The target is a YkgJ family cysteine cluster protein from Methanocorpusculaceae, possibly a single domain of it. Its binding site spans strands, loops and helices, mixing hydrophobic and aromatic side chains with charged ones.

Target sequence: MELEIQILNAEFACRCCGECCSGNDNEVMVSPDEIDLLCEATNLTLDQIAEPYPEWINDQGATFTFGRVLRRGEDGNCMFLKNNRCTVYEHRPHICRTYPFMLDGDRLLVFECSGCKSGEPTPDAELIARDLLARREAEDKEFLLTKEQYQKHSMVMGSTIIFDSRGAHQHK

The starting binder, a 72-residue helical minibinder: MRERILRLADKLGIEREEHREAAVAGVTLAIKNGSVLSHAVKYFSSAELFPLILNDEQMEIVNKFIKEAQNE

Here is the predicted structure of the unmutated complex.
Amino acid sequence: MELEIQILNAEFACRCCGECCSGNDNEVMVSPDEIDLLCEATNLTLDQIAEPYPEWINDQGATFTFGRVLRRGEDGNCMFLKNNRCTVYEHRPHICRTYPFMLDGDRLLVFECSGCKSGEPTPDAELIARDLLARREAEDKEFLLTKEQYQKHSMVMGSTIIFDSRGAHQHK
Amino acid sequence: MRERILRLADKLGIEREEHREAAVAGVTLAIKNGSVLSHAVKYFSSAELFPLILNDEQMEIVNKFIKEAQNE
Repeated sequence: MELEIQILNAEFACRCCGECCSGNDNEVMVSPDEIDLLCEATNLTLDQIAEPYPEWINDQGATFTFGRVLRRGEDGNCMFLKNNRCTVYEHRPHICRTYPFMLDGDRLLVFECSGCKSGEPTPDAELIARDLLARREAEDKEFLLTKEQYQKHSMVMGSTIIFDSRGAHQHK
Repeated sequence: MRERILRLADKLGIEREEHREAAVAGVTLAIKNGSVLSHAVKYFSSAELFPLILNDEQMEIVNKFIKEAQNE
């Protein structure tokens, strides 16, 4: 079944409820390219919008993690959520553009949200499908480049490192 | 399931404890989510290390194990 048809049949309608940006477990992984776009759009720095992925690995005397997540405000929600709307809507990371949809390889996943099963075919299903394919391509590239950075890096005892597609970045 | 995954790690020659624990975490998550190893780990856990240490042949072996476990 073609991806667009599967999205149509999910019967999703956005309710503008802010659900995608709220909640304790809605960590938003962001690539270096996505961080650059957000920094440019907001005039904020990397450290102001993102932090290292919070799960750290210890190996060979070094401590490291992979990638970064968007920072959350004091309420535990996305820092860009204001009045149930995203203040950086036109510059959203891929995951935010495609919510509640995700591709796992060729398999469409639909996360539970209040907009699902609306009873109407999903509007803009072709655009959502294109965004999902673009997201999958970007995420696959980020994974492979990060793998290359990890594999070529010589661990230094006592170091704390963030690996992403652009390198091994020391963290303090 | 943990013991089965550790036997898989033995078959692949994975001896370092951190890599063996990454195998358990990553493979368990992939089975739970009905996913392949690289996709599941990318979204869900510290298990992200495990796919980074495998070559292509090892990745195929691991994904075959995951698929078989998902069909049980």

Nothing here has been assayed, so every structure and every effect on binding is a model's prediction. Each design is compared with the baseline, the best binder up to that point.

The first design makes the change S35T in a binder loop, where the serine only grazes target D104 and R107. Predicted binding trails that of the baseline. The model cannot place this variant reliably, so no contacts explain the cost of the extra methyl group.

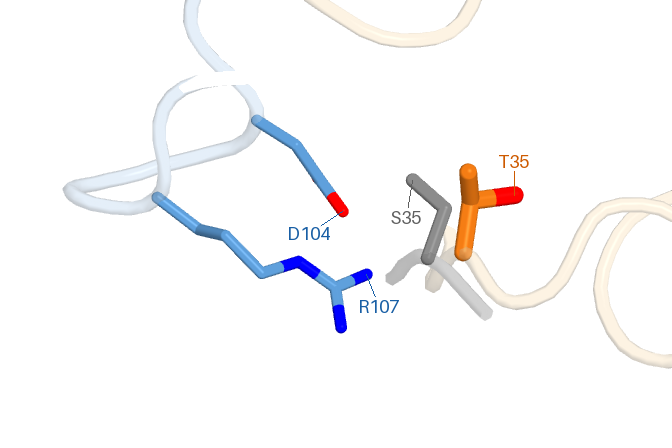
S35T beside target D104 and R107, with the old side chain gray, the new one orange and target residues blue. Here and below, any dashes link polar atoms that lie close in one sampled model; the text goes by what most predictions agree on, which may be fewer bonds.

I53N replaces an isoleucine in the binder's fourth helix that rests against target Y150. The short version: likely worse binding. No dependable complex emerges, but a polar amide is plausibly a poorer neighbor for an aromatic ring, and asparagine is also less suited to a helix.

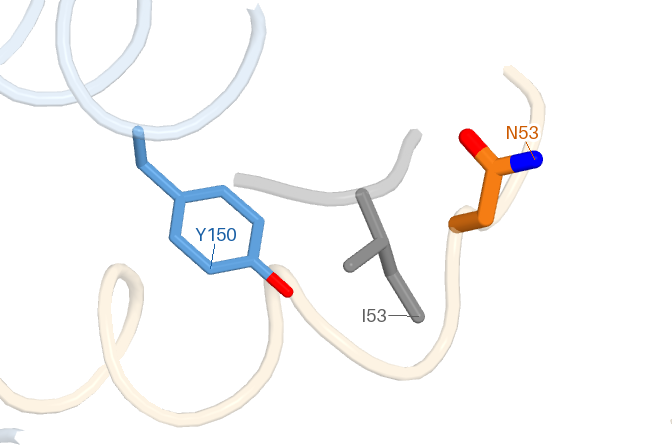
I53N with target Y150.

E18Q/Y43L/L54F alters three binder residues: E18 in the second helix lies against target D59, Y43 in the third meets target M102, and loop residue L54 hydrogen-bonds through its backbone to target K147. This variant is predicted to lose a great deal of affinity. Its placement is uncertain, and the loss cannot be assigned to any one change.

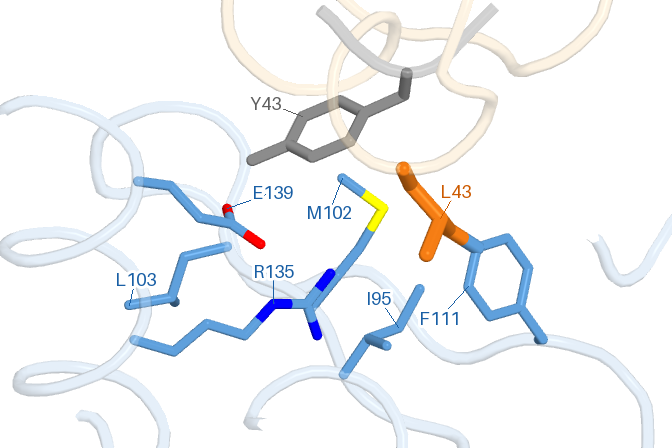
Y43L among target I95, M102, L103, F111, R135 and E139.

E18H changes only the binder glutamate next to target D59. Following it, the binder is expected to bind much more weakly. Removing an acid beside another acid sounds helpful, and without a trustworthy structure the result remains unexplained.

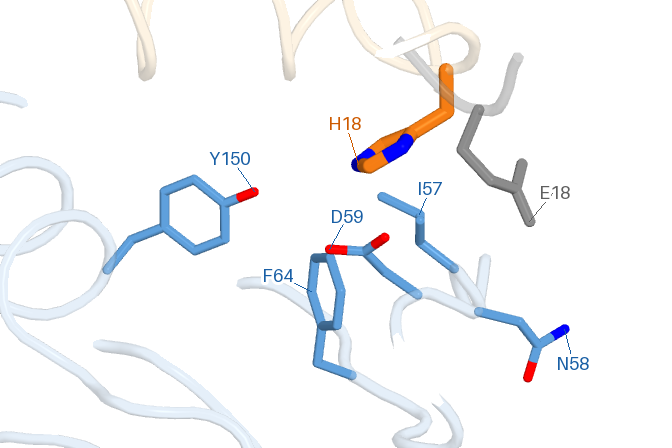
E18H with target I57, N58, D59, F64 and Y150.

H19Q replaces the neighboring binder histidine, which hydrogen-bonds to target D59. The variant shows sharply reduced binding in the model, again with no reliable placement. Glutamine can also form hydrogen bonds, so the ring's shape may matter in this setting. The starting binder remains the baseline.

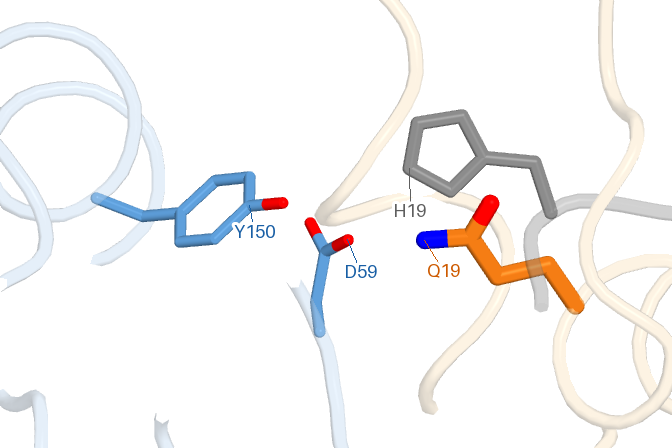
H19Q with target D59 and Y150.

L52A shortens a leucine in the binder's fourth helix that touches target F66, F143, K147 and Y150 and makes a backbone hydrogen bond to target Q151. Computed binding far surpasses that of the baseline, and the change is carried forward.

The alanine keeps the contact with Y150 and the bond to Q151. Meanwhile binder V41 reaches target F143, and binder Y43 gains a hydrogen bond to target D104 and contact with target L109. The leucine may have been propping the surfaces apart, with the smaller residue letting the third helix settle. A side chain with many neighbors does not necessarily fit well among them.

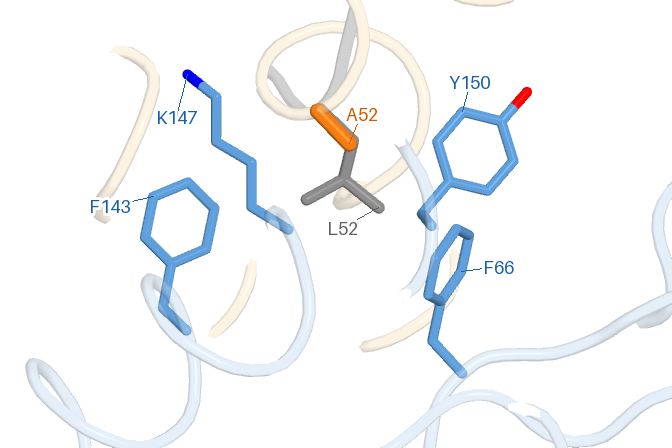
L52A with target F66, F143, K147 and Y150.

V36S/F44S/P51G changes two binder loop residues, V36 with no lasting target contact and F44 just brushing target Y53, along with P51, a fourth-helix residue lying against target F143. In short, binding is likely better, and this becomes the baseline.

Binder S36 hydrogen-bonds to target D104 through both side chain and backbone, binder S44 bonds to target E55, and G51 hardly meets the target. Binder H19 switches its hydrogen bond from target D59 to Y150, while binder N33 and S38 lose their respective contacts with target R107 and F143. Trading underused hydrophobic groups for hydroxyls beside acids is a plausible source of the gain, though none of the changes is tested alone.

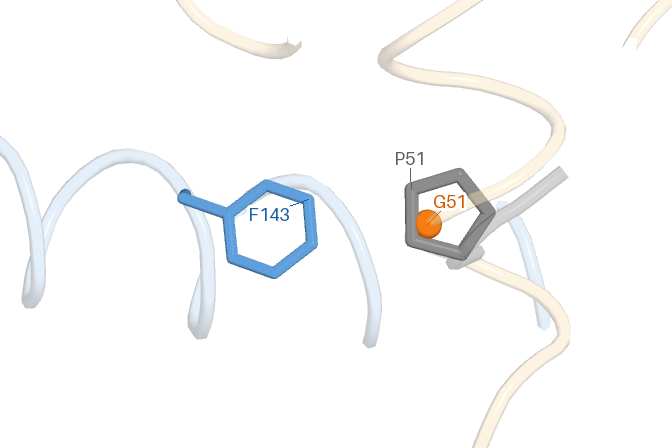
P51G with target F143.

S36N replaces the new binder serine that bonds to target D104. The variant is predicted to keep about the same affinity, so the baseline stays. The asparagine only skims D104, but binder S35 now hydrogen-bonds to it, which may compensate.

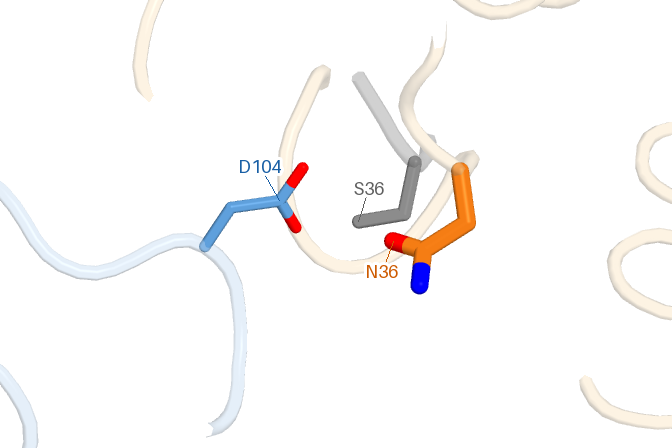
S36N with target D104.

In R16K/E18H/G34T, the outgoing binder R16 forms a salt bridge with target D59 and touches Q60, binder E18 holds its negative charge near the same aspartate, and binder G34 bonds through its backbone to target R107. Following these changes, the binder is expected to bind about as strongly as before, and they are not kept.

K16 has no stable partner, T34 loses the backbone bond, and H18 lies against target I57, D59 and F64. Relief of charge repulsion may offset the lost bonds. E18H alone was very costly in the starting binder, so its effect seems to depend on the surrounding sequence.

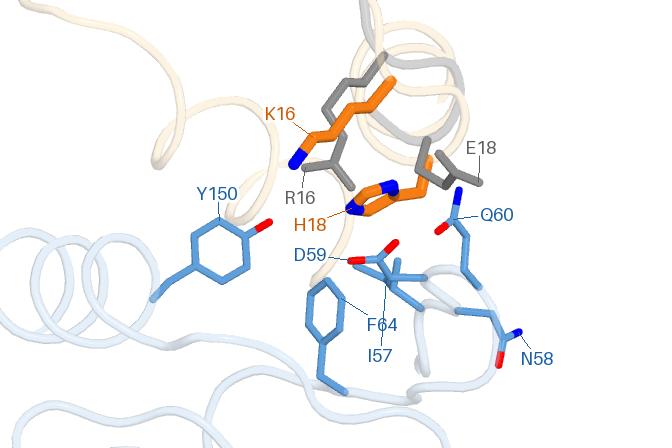
E18H and R16K with target I57, N58, D59, Q60, F64 and Y150.

R16K/L49Y/A69V again replaces the arginine paired with target D59. It also changes binder L49, which sits on the fourth helix among target I57, F64, F66 and Y150, and binder A69, which has no regular target contact. The variant shows essentially unchanged predicted binding and is set aside.

Here K16 keeps the salt bridge, Y49 retains the leucine's neighbors and adds a hydrogen bond to target D59, and V69 stays off the interface. Losses elsewhere, including the salt bridge from binder K42 to target E139, may cancel any benefit.

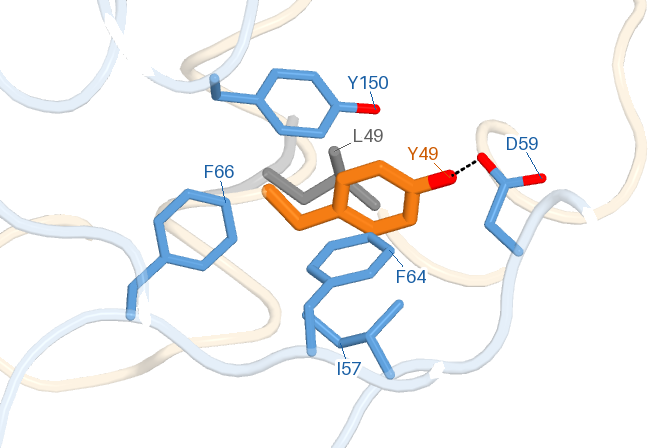
L49Y with target I57, D59, F64, F66 and Y150.

S45D changes a serine in the binder's fourth helix that nestles against target Y53, E55 and I57 and hydrogen-bonds to E55 and T65. Modelled binding resembles that of the baseline, which stands. The aspartate keeps the bond to target T65 and adds one to the backbone of target F66. That may balance its like charge near target E55 and the hydrogen bonds lost by binder Y43, S44 and S46.

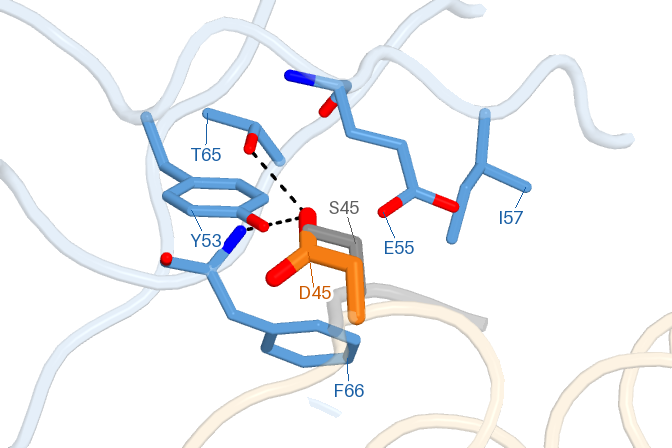
S45D with target Y53, E55, I57, T65 and F66.

K42R swaps the lysine in the binder's third helix that forms a salt bridge with target E139. The short version: likely no change, so lysine stays. Arginine pairs with both target E139 and D140 and bonds to the backbone of target L103. These extra polar contacts may only repay the cost of shedding water and fixing a long side chain in place.

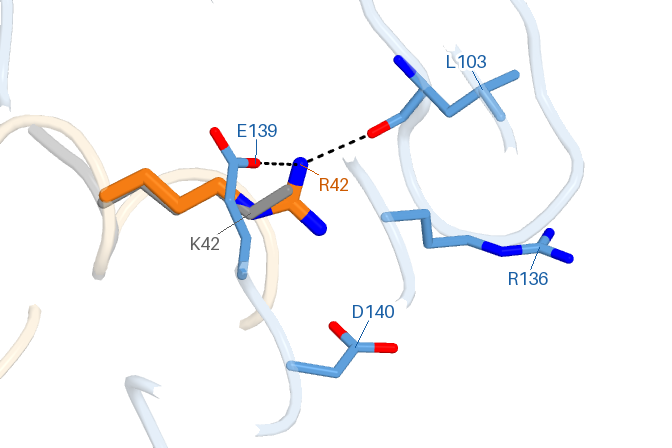
K42R with target L103, R136, E139 and D140.

S45L returns to the binder serine bonded to target E55 and T65. The variant roughly keeps its computed affinity and is not adopted. Leucine spreads over target Y53, E55, W56, I57, T65 and F66, while hydrogen bonds from binder positions 43 to 46 disappear. Broader surface contact appears to substitute for the polar network.

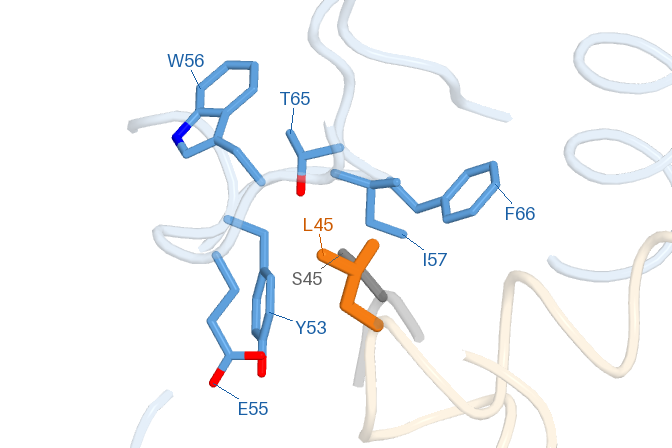
S45L with target Y53, E55, W56, I57, T65 and F66.

S35Y/V41W/L49F puts aromatic rings at three binder positions: S35 at the fringe of target D104, V41 against target F143, and L49 among target I57, F64, F66 and Y150. Following these changes, the binder is predicted to bind more weakly, and the baseline holds.

Y35 reaches target L109, W41 stays on F143, and F49 adds target D59 to the leucine's neighbors, while binder H19 loses its bond to target Y150. Added bulk may disturb the fit, but the contacts do not single out a cause.

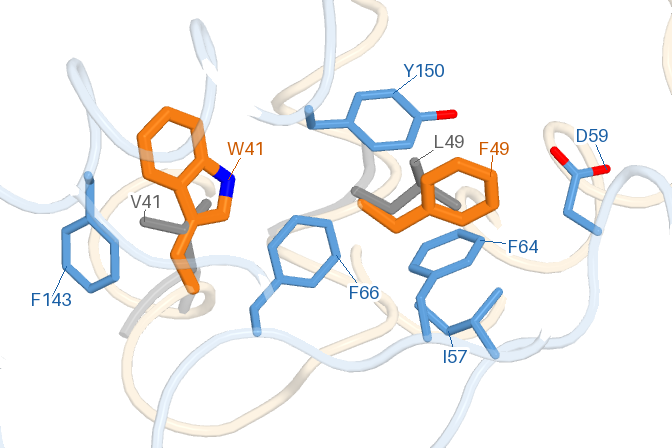
L49F and V41W with target I57, D59, F64, F66, F143 and Y150.

L49W changes only the binder leucine in that hydrophobic patch. The variant shows about the same binding in the model, so leucine is retained. Tryptophan covers the patch, reaches target D59 and hydrogen-bonds to target Y150. Binder R16, E18 and H19 each give up a contact, which suggests an even trade.

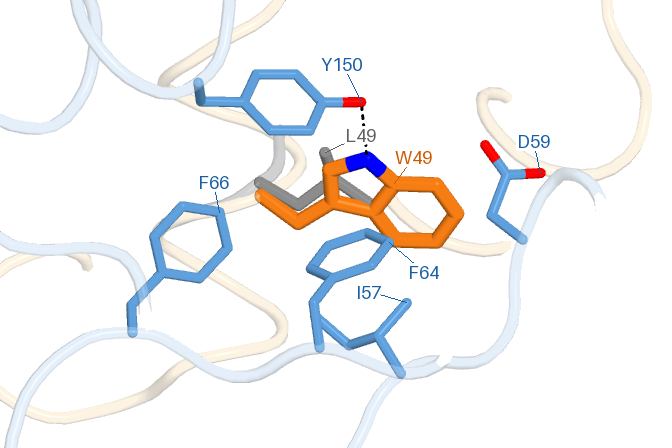
L49W with target I57, D59, F64, F66 and Y150.

The best design overall carries V36S/F44S/P51G/L52A and is predicted to bind far better than the start, with a confidently modelled interface.

Its sequence: MRERILRLADKLGIEREEHREAAVAGVTLAIKNGSSLSHAVKYSSSAELFGAILNDEQMEIVNKFIKEAQNE

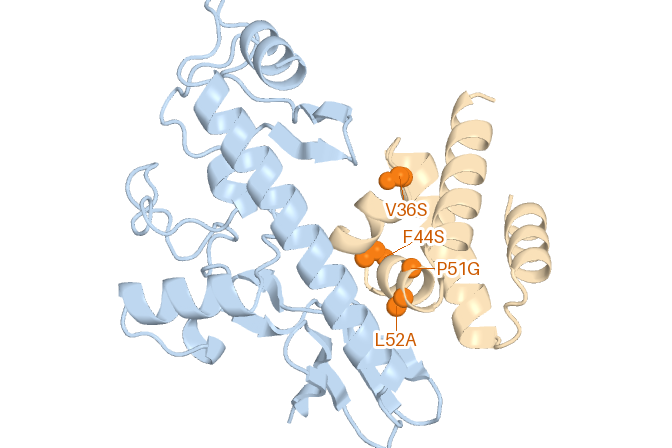
The whole final complex, with the target pale blue, the binder pale orange and side chains that differ from the start as orange spheres.

Against this target, the predictions most clearly favor a small side chain at binder position 52, beside target K147 and Q151. They also favor serines at 36 and 44, facing target D104 and E55, together with glycine at 51, though only as a set. Binder position 49 covers the target's I57, F64, F66 and Y150 patch, where leucine suffices and aromatic rings show no advantage. Either lysine or arginine at 42 suits target E139. Binder S45 and S46 hydrogen-bond around target E55, although position 45 also accepts aspartate or leucine.

The predictions argue against adding aromatic bulk at binder positions 35, 41 and 49 all at once. Judging from the starting binder, they also favor keeping S35, a hydrophobic I53, and E18 and H19 near target D59, and avoiding E18Q/Y43L/L54F. Overall, they favor a close fit of modest side chains, with hydrogen-bond donors facing the target's acids.